Mutating a nanobody against an S4 domain protein

The target was an RNA-binding S4 domain-containing protein from a Pseudomonadota bacterium: MIKERWLLNLDEKKLTVEVLTDYLTNAGTIKLNGEVIKAWEGSIWSGLPEPFEIAGHPAILTRRSLALNRHDLLIDGEKVSKKR

The starting nanobody, numbered sequentially rather than by an antibody scheme, was: QVKLQQSGGGLVQPGGSLRLSCAASESISIINTNGWYRQAPGNQRELVATIFSGGWIHYADSVKGRFTISRDNAKNTVYLQMNNLEPGDTAVYYCNLIEFDYGGGYDSYWGQGTQVTVSS

The two are predicted to dock like this:
């Protein structure tokens, strides 16, 4: 499992977003403060961005196509810095 | 390079309506997001509404039921219909476009801003 983490400050609240992906299948989950808010099965479609919400804000998770399970997280149209 | 040209806006009394437009200078990618954001003096820019190319739409709670985002793909133009305006809606409104590619890259573009003022 590959784990990526972002620390957010939205509406004066500190939130932790974690994305966990299976290196072999590209299946994954998104957790907000430890709670799963989105999940997907591995597929060839995993490289396309899909919108969702984080604490009432629009979010997009993008995936790089080079078989790397690395993502960028955009919140309210802006890229968020990743925390390891 | 995509350029965004905004139009509309102005001064309106409370309860009034305005329609904002934002036209892209060229055809945009199949996978994209258009959004409207606003910024009042002394505040951070905040989300108003977004529309994703697949039809997913999101509104800020403060504008739900009063504002409607829509897009005319033939004209590469996104609209914001603002009804029942309140003084708290006074801000500079910015259009945003994010174009995605299949490699996970993206480009973000912003319009020049349009003033909306709601006062009696």
């Amino acid at each position: 499992m590959i784990k990526e983490r972002w620390l957010l400050n939205l509406d004066e609240k500190k939130l932790t977003v974690e994305v966990l992906t299976d290196y072999l299948t590209n299946a994954g989950t998104i957790k907000l403060n430890g709670e799963v808010i989105k999940a997907w099965e591995g597929s060839i479609w995993s490289g396309l961005p899909e919108p969702f919400e984080i604490a009432g804000h629009p979010a997009i998770l993008t995936r790089r196509s080079l078989a790397l399970n690395r993502h960028d997280l955009l919140i309210d149209g802006e890229k968020v810095s990743k925390k390891r | 390079q995509v350029k965004l040209q905004q139009s509309g806006g102005g001064l309106v009394q409370p309860g009034g309506s305005l329609r904002l437009s934002c036209a892209a200078s060229e055809s945009i990618s199949i996978i994209n997001t258009n959004g409207w954001y606003r910024q009042a003096p002394g505040n951070q820019r905040e989300l108003v509404a977004t529309i994703f190319s697949g039809g997913w739409i999101h509104y800020a709670d403060s504008v739900k039921g009063r504002f409607t985002i829509s897009r005319d793909n033939a004209k590469n133009t996104v609209y914001l219909q603002m009804n029942n305006l309140e003084p708290g809606d006074t801000a500079v409104y910015y259009c945003n476009l994010i174009e995605f590619d299949y490699g996970g890259g993206y480009d973000s573009y912003w319009g020049q801003g349009t003033q909306v003022t709601v006062s009696s």

All structures and binding outcomes here were predicted by computer, and none was measured.

The first mutant carried F52P in the binder's CDR2, where Phe52 lay against the target's Pro49, Pro51 and Ile60. With this mutation, recognition was predicted to deteriorate, so the starting design remained the template, the best design so far. The mutant could not be placed reliably on the target. Proline probably could not cover this nonpolar patch as the aromatic ring had.

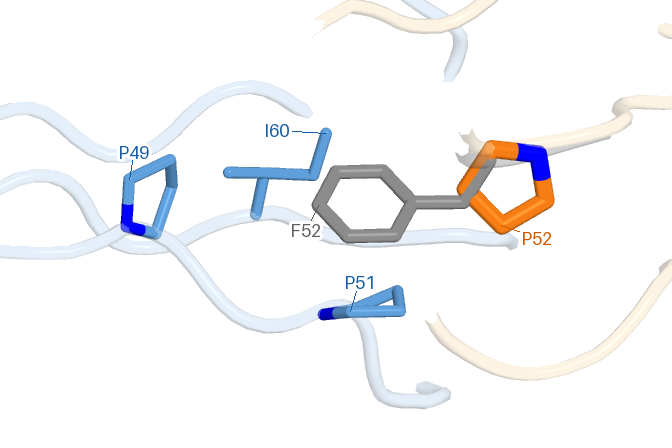
F52P overlaid on the template's pose, with the old side chain gray, the new one orange, and target Pro49, Pro51 and Ile60 blue. These views use one predicted model apiece and draw its polar contacts as dashes; the discussion ignores those that don't recur across predictions.

The next mutant paired T33S in CDR1 with D107N in CDR3. Thr33 rested on target Ile60, while Asp107 had no stable contact. Given both mutations, the binder was predicted to bind better, and it became the template. Ser33 only grazed Ile60, and Asn107 made no lasting contact. Either the smaller side chain or the lost negative charge may have helped.

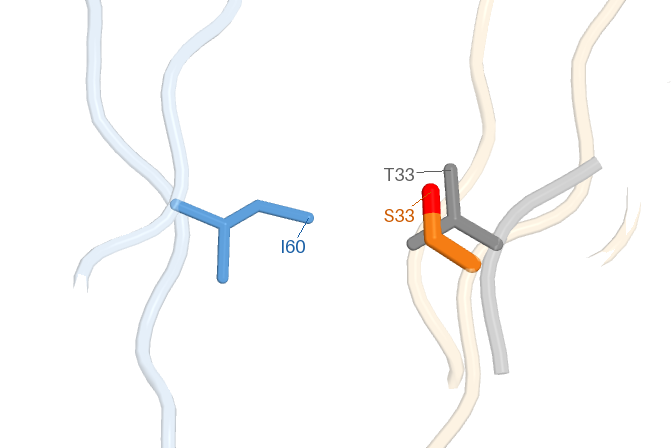
T33S beside target Ile60.

H58L replaced a CDR2 histidine that touched target Glu53, Gly56, His57 and Pro58 and hydrogen-bonded to the Gly56 backbone. With leucine, the modelled complex seemed more tightly bound, and the mutation was kept. Leu58 sat against Glu53 and Pro58, whose nonpolar ring plausibly suited it. Elsewhere, binder Tyr106 gained a hydrogen bond to target Asp72, and binder Ser108 and Trp110 engaged target Gly77, although binder Tyr37 lost its bond to the target's Asp76 backbone.

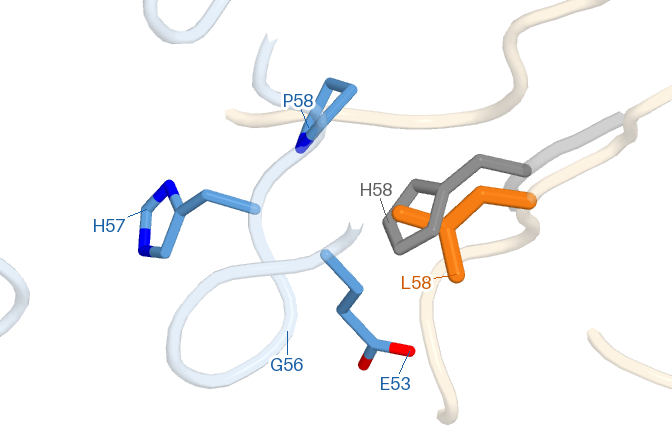
H58L among target Glu53, Gly56, His57 and Pro58.

S33Y, F52G, G104L and Y106F came together. In the template, Ser33 and Gly104 brushed target Ile60 and Arg63 respectively, Phe52 covered the nonpolar patch, and Tyr106 met target Thr62, Asp72 and Leu74. Once these mutations were made, the predicted interaction was severely undermined. No dependable arrangement emerged. Losing the Phe52 ring was a plausible cause, as was crowding where small residues had been.

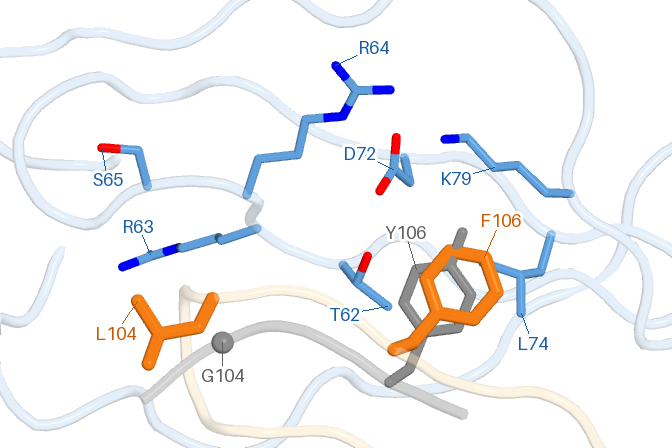
Y106F and G104L with target Thr62, Arg63, Asp72 and Leu74.

L58I and G103F altered the leucine lying on target Glu53 and Pro58 and a CDR3 glycine just reaching target Ser65. When they were introduced, predicted binding was greatly weakened. Ile58 kept the same partners and Phe103 skimmed target Arg63, Arg64 and Ser65, but binder Phe52 lost target Pro49. Isoleucine's branching near the backbone may have shifted CDR2, though the contacts did not clearly explain so large a loss.

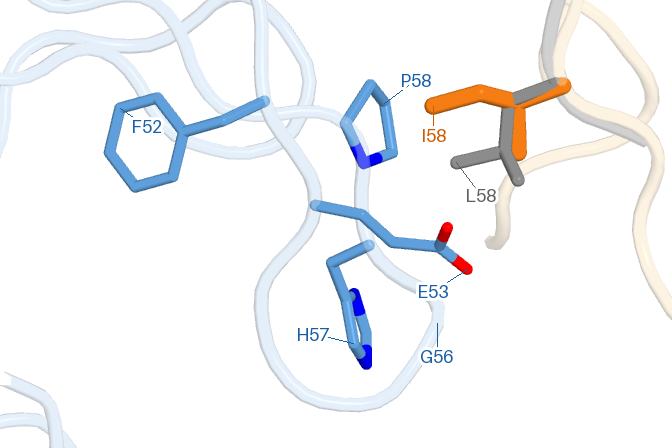
L58I near target Glu53, His57 and Pro58.

E99Q, G103Y, G105S and Y106F all fell in CDR3. Glu99 and Gly105 had no regular partners, Gly103 brushed target Ser65, and Tyr106 hydrogen-bonded to target Asp72. With these mutations, recognition was predicted to improve, and this mutant became the template. Phe106 lay against target Thr62, Asp72, Leu74 and Lys79, and the backbone of binder Gly104 gained a hydrogen bond to Thr62. Tyr103 lightly touched target Arg63 through Ser65, while Gln99 and Ser105 remained unengaged. The loop may have seated better, but no single mutation could take the credit.

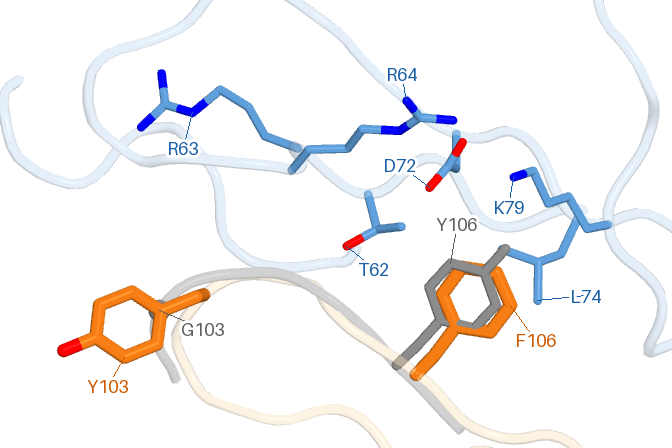
Y106F and G103Y with target Thr62, Arg63, Arg64, Asp72, Leu74 and Lys79.

S33F put an aromatic ring where serine had only grazed target Ile60. Given this mutation, the binder was expected to bind far worse. Phe33 reached target Pro51, Pro58 and Ile60, but binder Phe52, Leu58 and Phe100 lost their respective contacts with target Ile60, His57 and Thr62. The new ring apparently gained its place by displacing its neighbours.

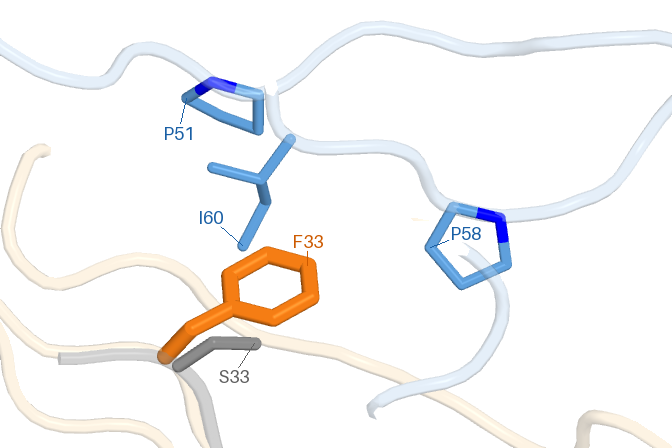
S33F with target Pro51, Pro58 and Ile60.

F52N and Y103F changed the ring on target Pro49, Pro51 and Ile60 and the tyrosine skirting target Arg63 through Ser65. With this pair, the modelled complex seemed much more loosely bound, and its geometry was uncertain. A small polar amide facing a nonpolar patch was a likelier cause than the missing hydroxyl at the periphery.

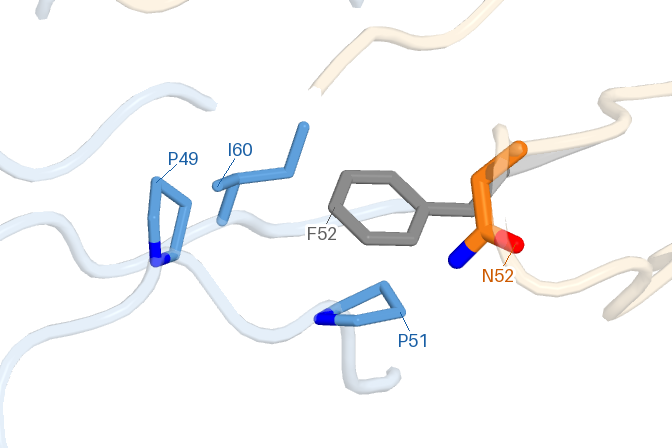
F52N overlaid on the template's pose, with target Pro49, Pro51 and Ile60.

F52W, L58P, Y103D and F106G spanned both CDR2 and CDR3. Phe52 covered the nonpolar patch, Leu58 met target Glu53, His57 and Pro58, Tyr103 skirted target Arg63 through Ser65, and Phe106 covered the area around target Leu74. Once they were made, the computed interaction was badly undermined. No trustworthy placement remained. Enlarging one ring, deleting another and constraining the backbone with proline could each have contributed.

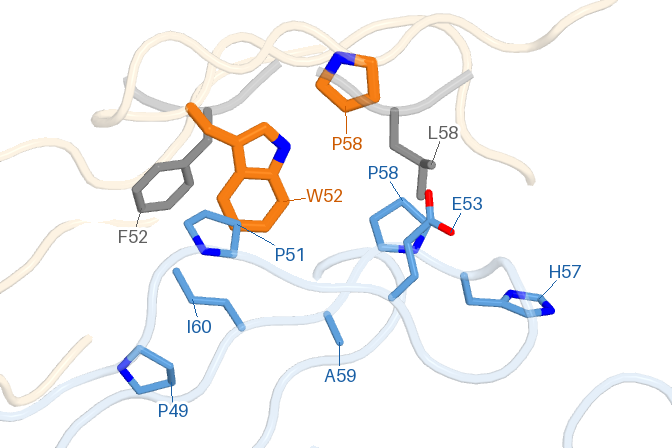
F52W and L58P with target Pro49, Pro51, Glu53, Pro58 and Ile60.

Y103F was then combined with F106I. Tyr103 lightly touched target Arg63 through Ser65, and Phe106 contacted target Thr62, Asp72, Leu74 and Lys79. When the pair entered the template, predicted binding was sharply weakened. Phe103 had no persistent contact, and Ile106 retained only Asp72. This suggested that spanning the surface took a broad, flat ring, and that hydrophobicity alone was insufficient.

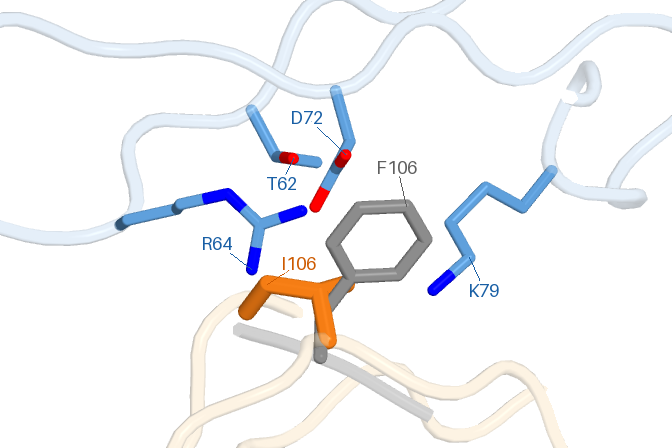
F106I with the template overlaid on the mutant's pose, near target Thr62, Arg64, Asp72 and Lys79.

I31M and F52Y altered residues that shared target Pro49, with Phe52 also touching target Pro51 and Ile60. With both in place, recognition was predicted to deteriorate greatly, and the new contacts could not be assigned. The patch may have had no room for a hydroxyl, or flexible methionine may have fitted less well than isoleucine.

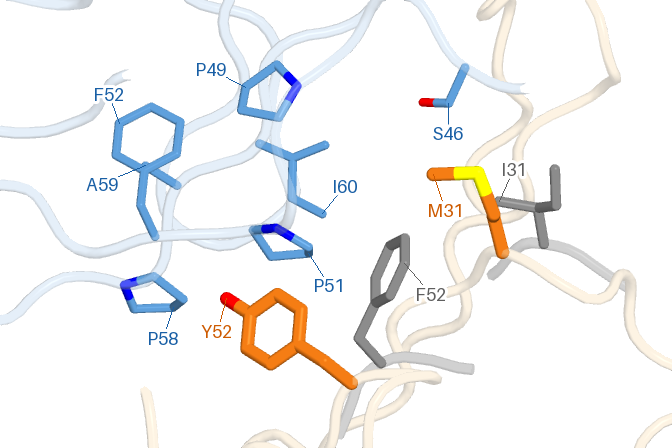
F52Y and I31M around target Pro49, Pro51 and Ile60.

Y102G and G104R replaced a tyrosine grazing target Leu48 and the glycine whose backbone bonded to target Thr62. Given these mutations, the binder was predicted to bind much worse, and its position became uncertain. Glycine permits backbone angles that other residues resist, so moving it within CDR3 may have reshaped the loop.

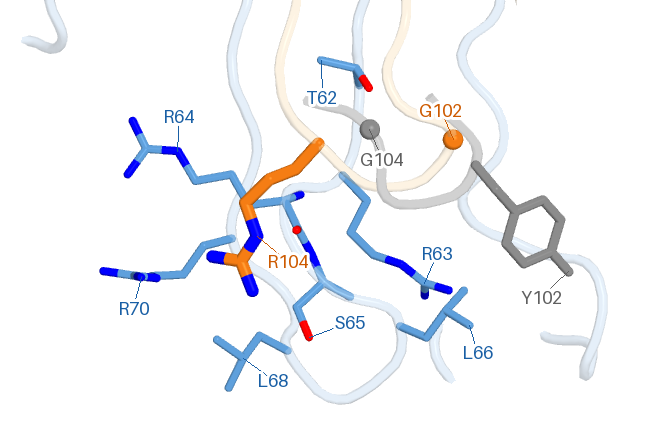
G104R and Y102G overlaid on the template's pose, near target Thr62, Arg63, Arg64 and Arg70.

W56H came with S108T. Binder Trp56 lay across the target's Pro51, Phe52 and Pro58, and Ser108 hydrogen-bonded to the backbone of target Gly77. With these mutations, the modelled complex seemed far looser, lacking any well-defined arrangement. Histidine probably covered the nonpolar surface less well than tryptophan, although threonine's extra methyl group could also have interfered.

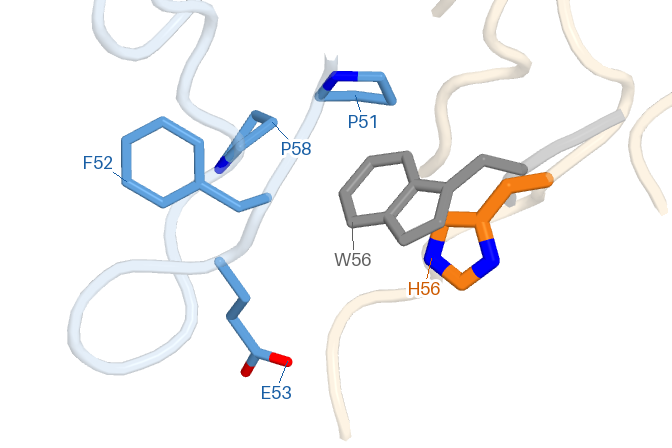
W56H overlaid on the template's pose, with target Pro51, Phe52, Glu53 and Pro58.

Y102I changed only the tyrosine at the edge of target Leu48. Once it was made, the predicted interaction was preserved at about the same level, and the template was retained. Ile102 brushed target Leu48 and Arg63, suggesting that this peripheral position needed neither the ring nor its hydroxyl.

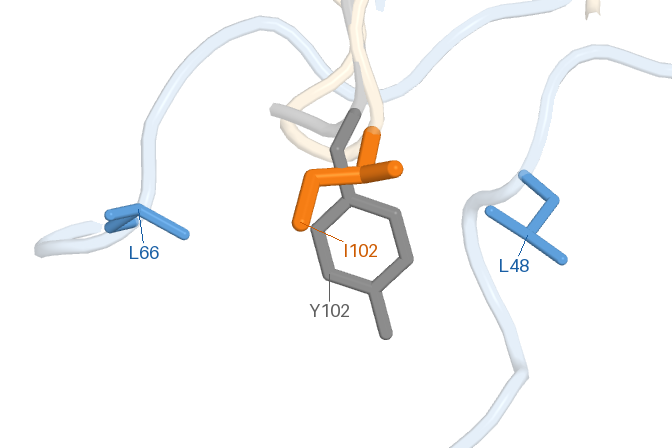
Y102I near target Leu48 and Leu66.

Y102R exchanged the same tyrosine beside target Leu48 for a positively charged residue. When it was introduced, predicted binding was greatly weakened. Arg102 just reached target Trp45, while binder Leu58 lost target His57 and binder Trp110 lost target Gly77 and Glu78. Since isoleucine had been tolerated, the charge was the likely problem, perhaps through repulsion from nearby target arginines.

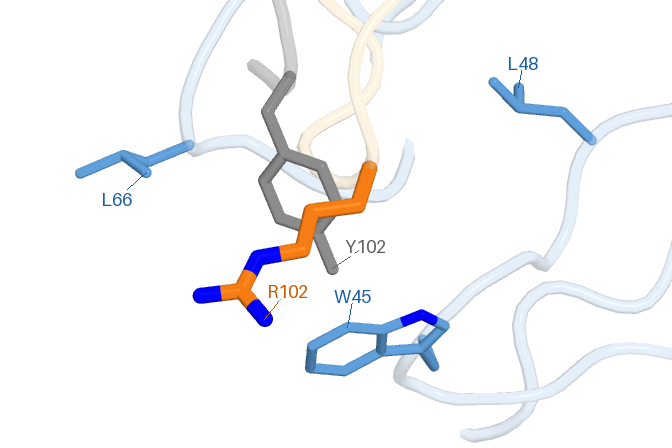
Y102R near target Trp45, Leu48 and Leu66.

L58K and F106Y changed the leucine on target Glu53, His57 and Pro58 and the ring on target Thr62, Asp72, Leu74 and Lys79. With both, recognition was expected to deteriorate. Lys58 formed a salt bridge with Glu53, and Tyr106 regained its hydrogen bond to Asp72. However, these residues no longer reached His57, Pro58 or Lys79, binder Phe52 left target Pro49, and binder Gly104 lost its bond to Thr62. The new polar contacts apparently did not repay those losses.

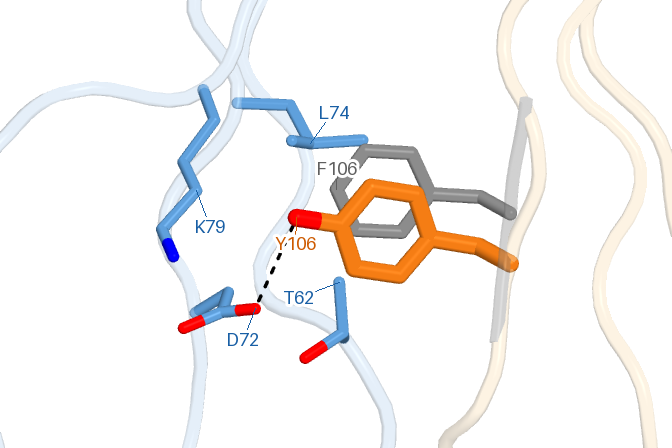
F106Y with target Thr62, Asp72, Leu74 and Lys79.

I31Y, F52D, Y102F and G104D were tried together. Ile31 and Phe52 met the patch around target Pro49, Tyr102 grazed target Leu48, and Gly104 bonded to target Thr62. Given this set, the binder was predicted to bind far worse and could not be positioned reliably. Burying a charged aspartate against the target's prolines would probably have been costly, though its effect was not isolated.

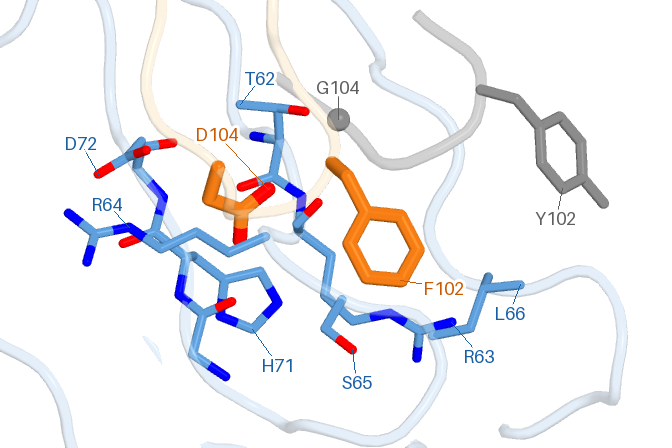
G104D and Y102F overlaid on the template's pose, near target Thr62, Arg63, Arg64 and Asp72.

F100I and G104L altered the CDR3 ring resting on target Pro49, Ile60 and Thr62 and the glycine bonded to that threonine. With them, the computed complex seemed much more loosely bound, and its contacts were unresolved. Lost aromatic coverage, a crowded loop or both may have been responsible.

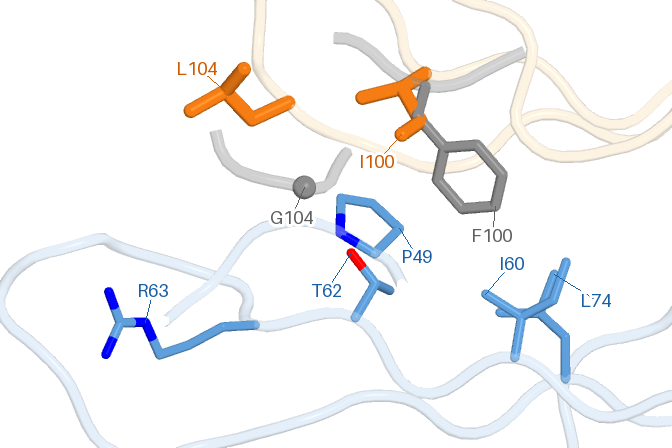
G104L and F100I overlaid on the template's pose, with target Pro49, Ile60, Thr62, Arg63 and Leu74.

F100S alone replaced the ring on target Pro49, Ile60 and Thr62. Once it was made, the predicted interaction was severely undermined, leaving no credible bound arrangement. Small, polar serine presumably left this surface uncovered, and here the loss could be traced to position 100 itself.

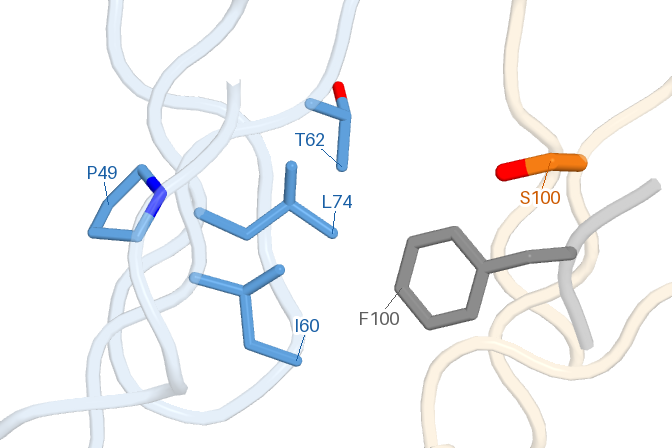
F100S with target Pro49, Ile60, Thr62 and Leu74.

The best design carried T33S, H58L, E99Q, G103Y, G105S, Y106F and D107N. It was predicted to bind far better than the starting nanobody, with moderate confidence in its modelled interface. Its sequence was: QVKLQQSGGGLVQPGGSLRLSCAASESISIINSNGWYRQAPGNQRELVATIFSGGWILYADSVKGRFTISRDNAKNTVYLQMNNLEPGDTAVYYCNLIQFDYYGSFNSYWGQGTQVTVSS

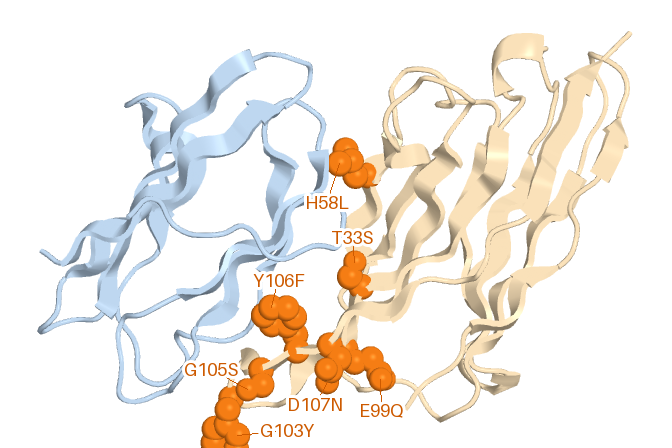
The whole final complex, with the target pale blue, the binder pale orange and side chains differing from the start as orange spheres.

Overall, the predictions favored a binder that covered the target's Pro49, Pro51, Pro58 and Ile60 with nonpolar side chains: rings at Phe52, Trp56 and Phe100, flanked by Ile31 and Leu58, with a small residue at position 33. Single mutations supported the preferences at 33, 52, 58 and 100, while the others rested on combined changes. Along the target's Thr62, Leu74 and Gly77, the favored binder offered an aromatic ring at 106 and hydrogen bonds from the Gly104 backbone and Ser108, with framework Trp110 bonding to target Glu78.

The predictions disfavored bulk at binder position 33, arginine at 102, and every replacement tried for Phe52 or Phe100. Mutants replacing Gly104 or removing the ring at 106 also fared poorly, always alongside other changes. An added salt bridge or hydrogen bond was not favored when it came at the expense of the existing nonpolar fit.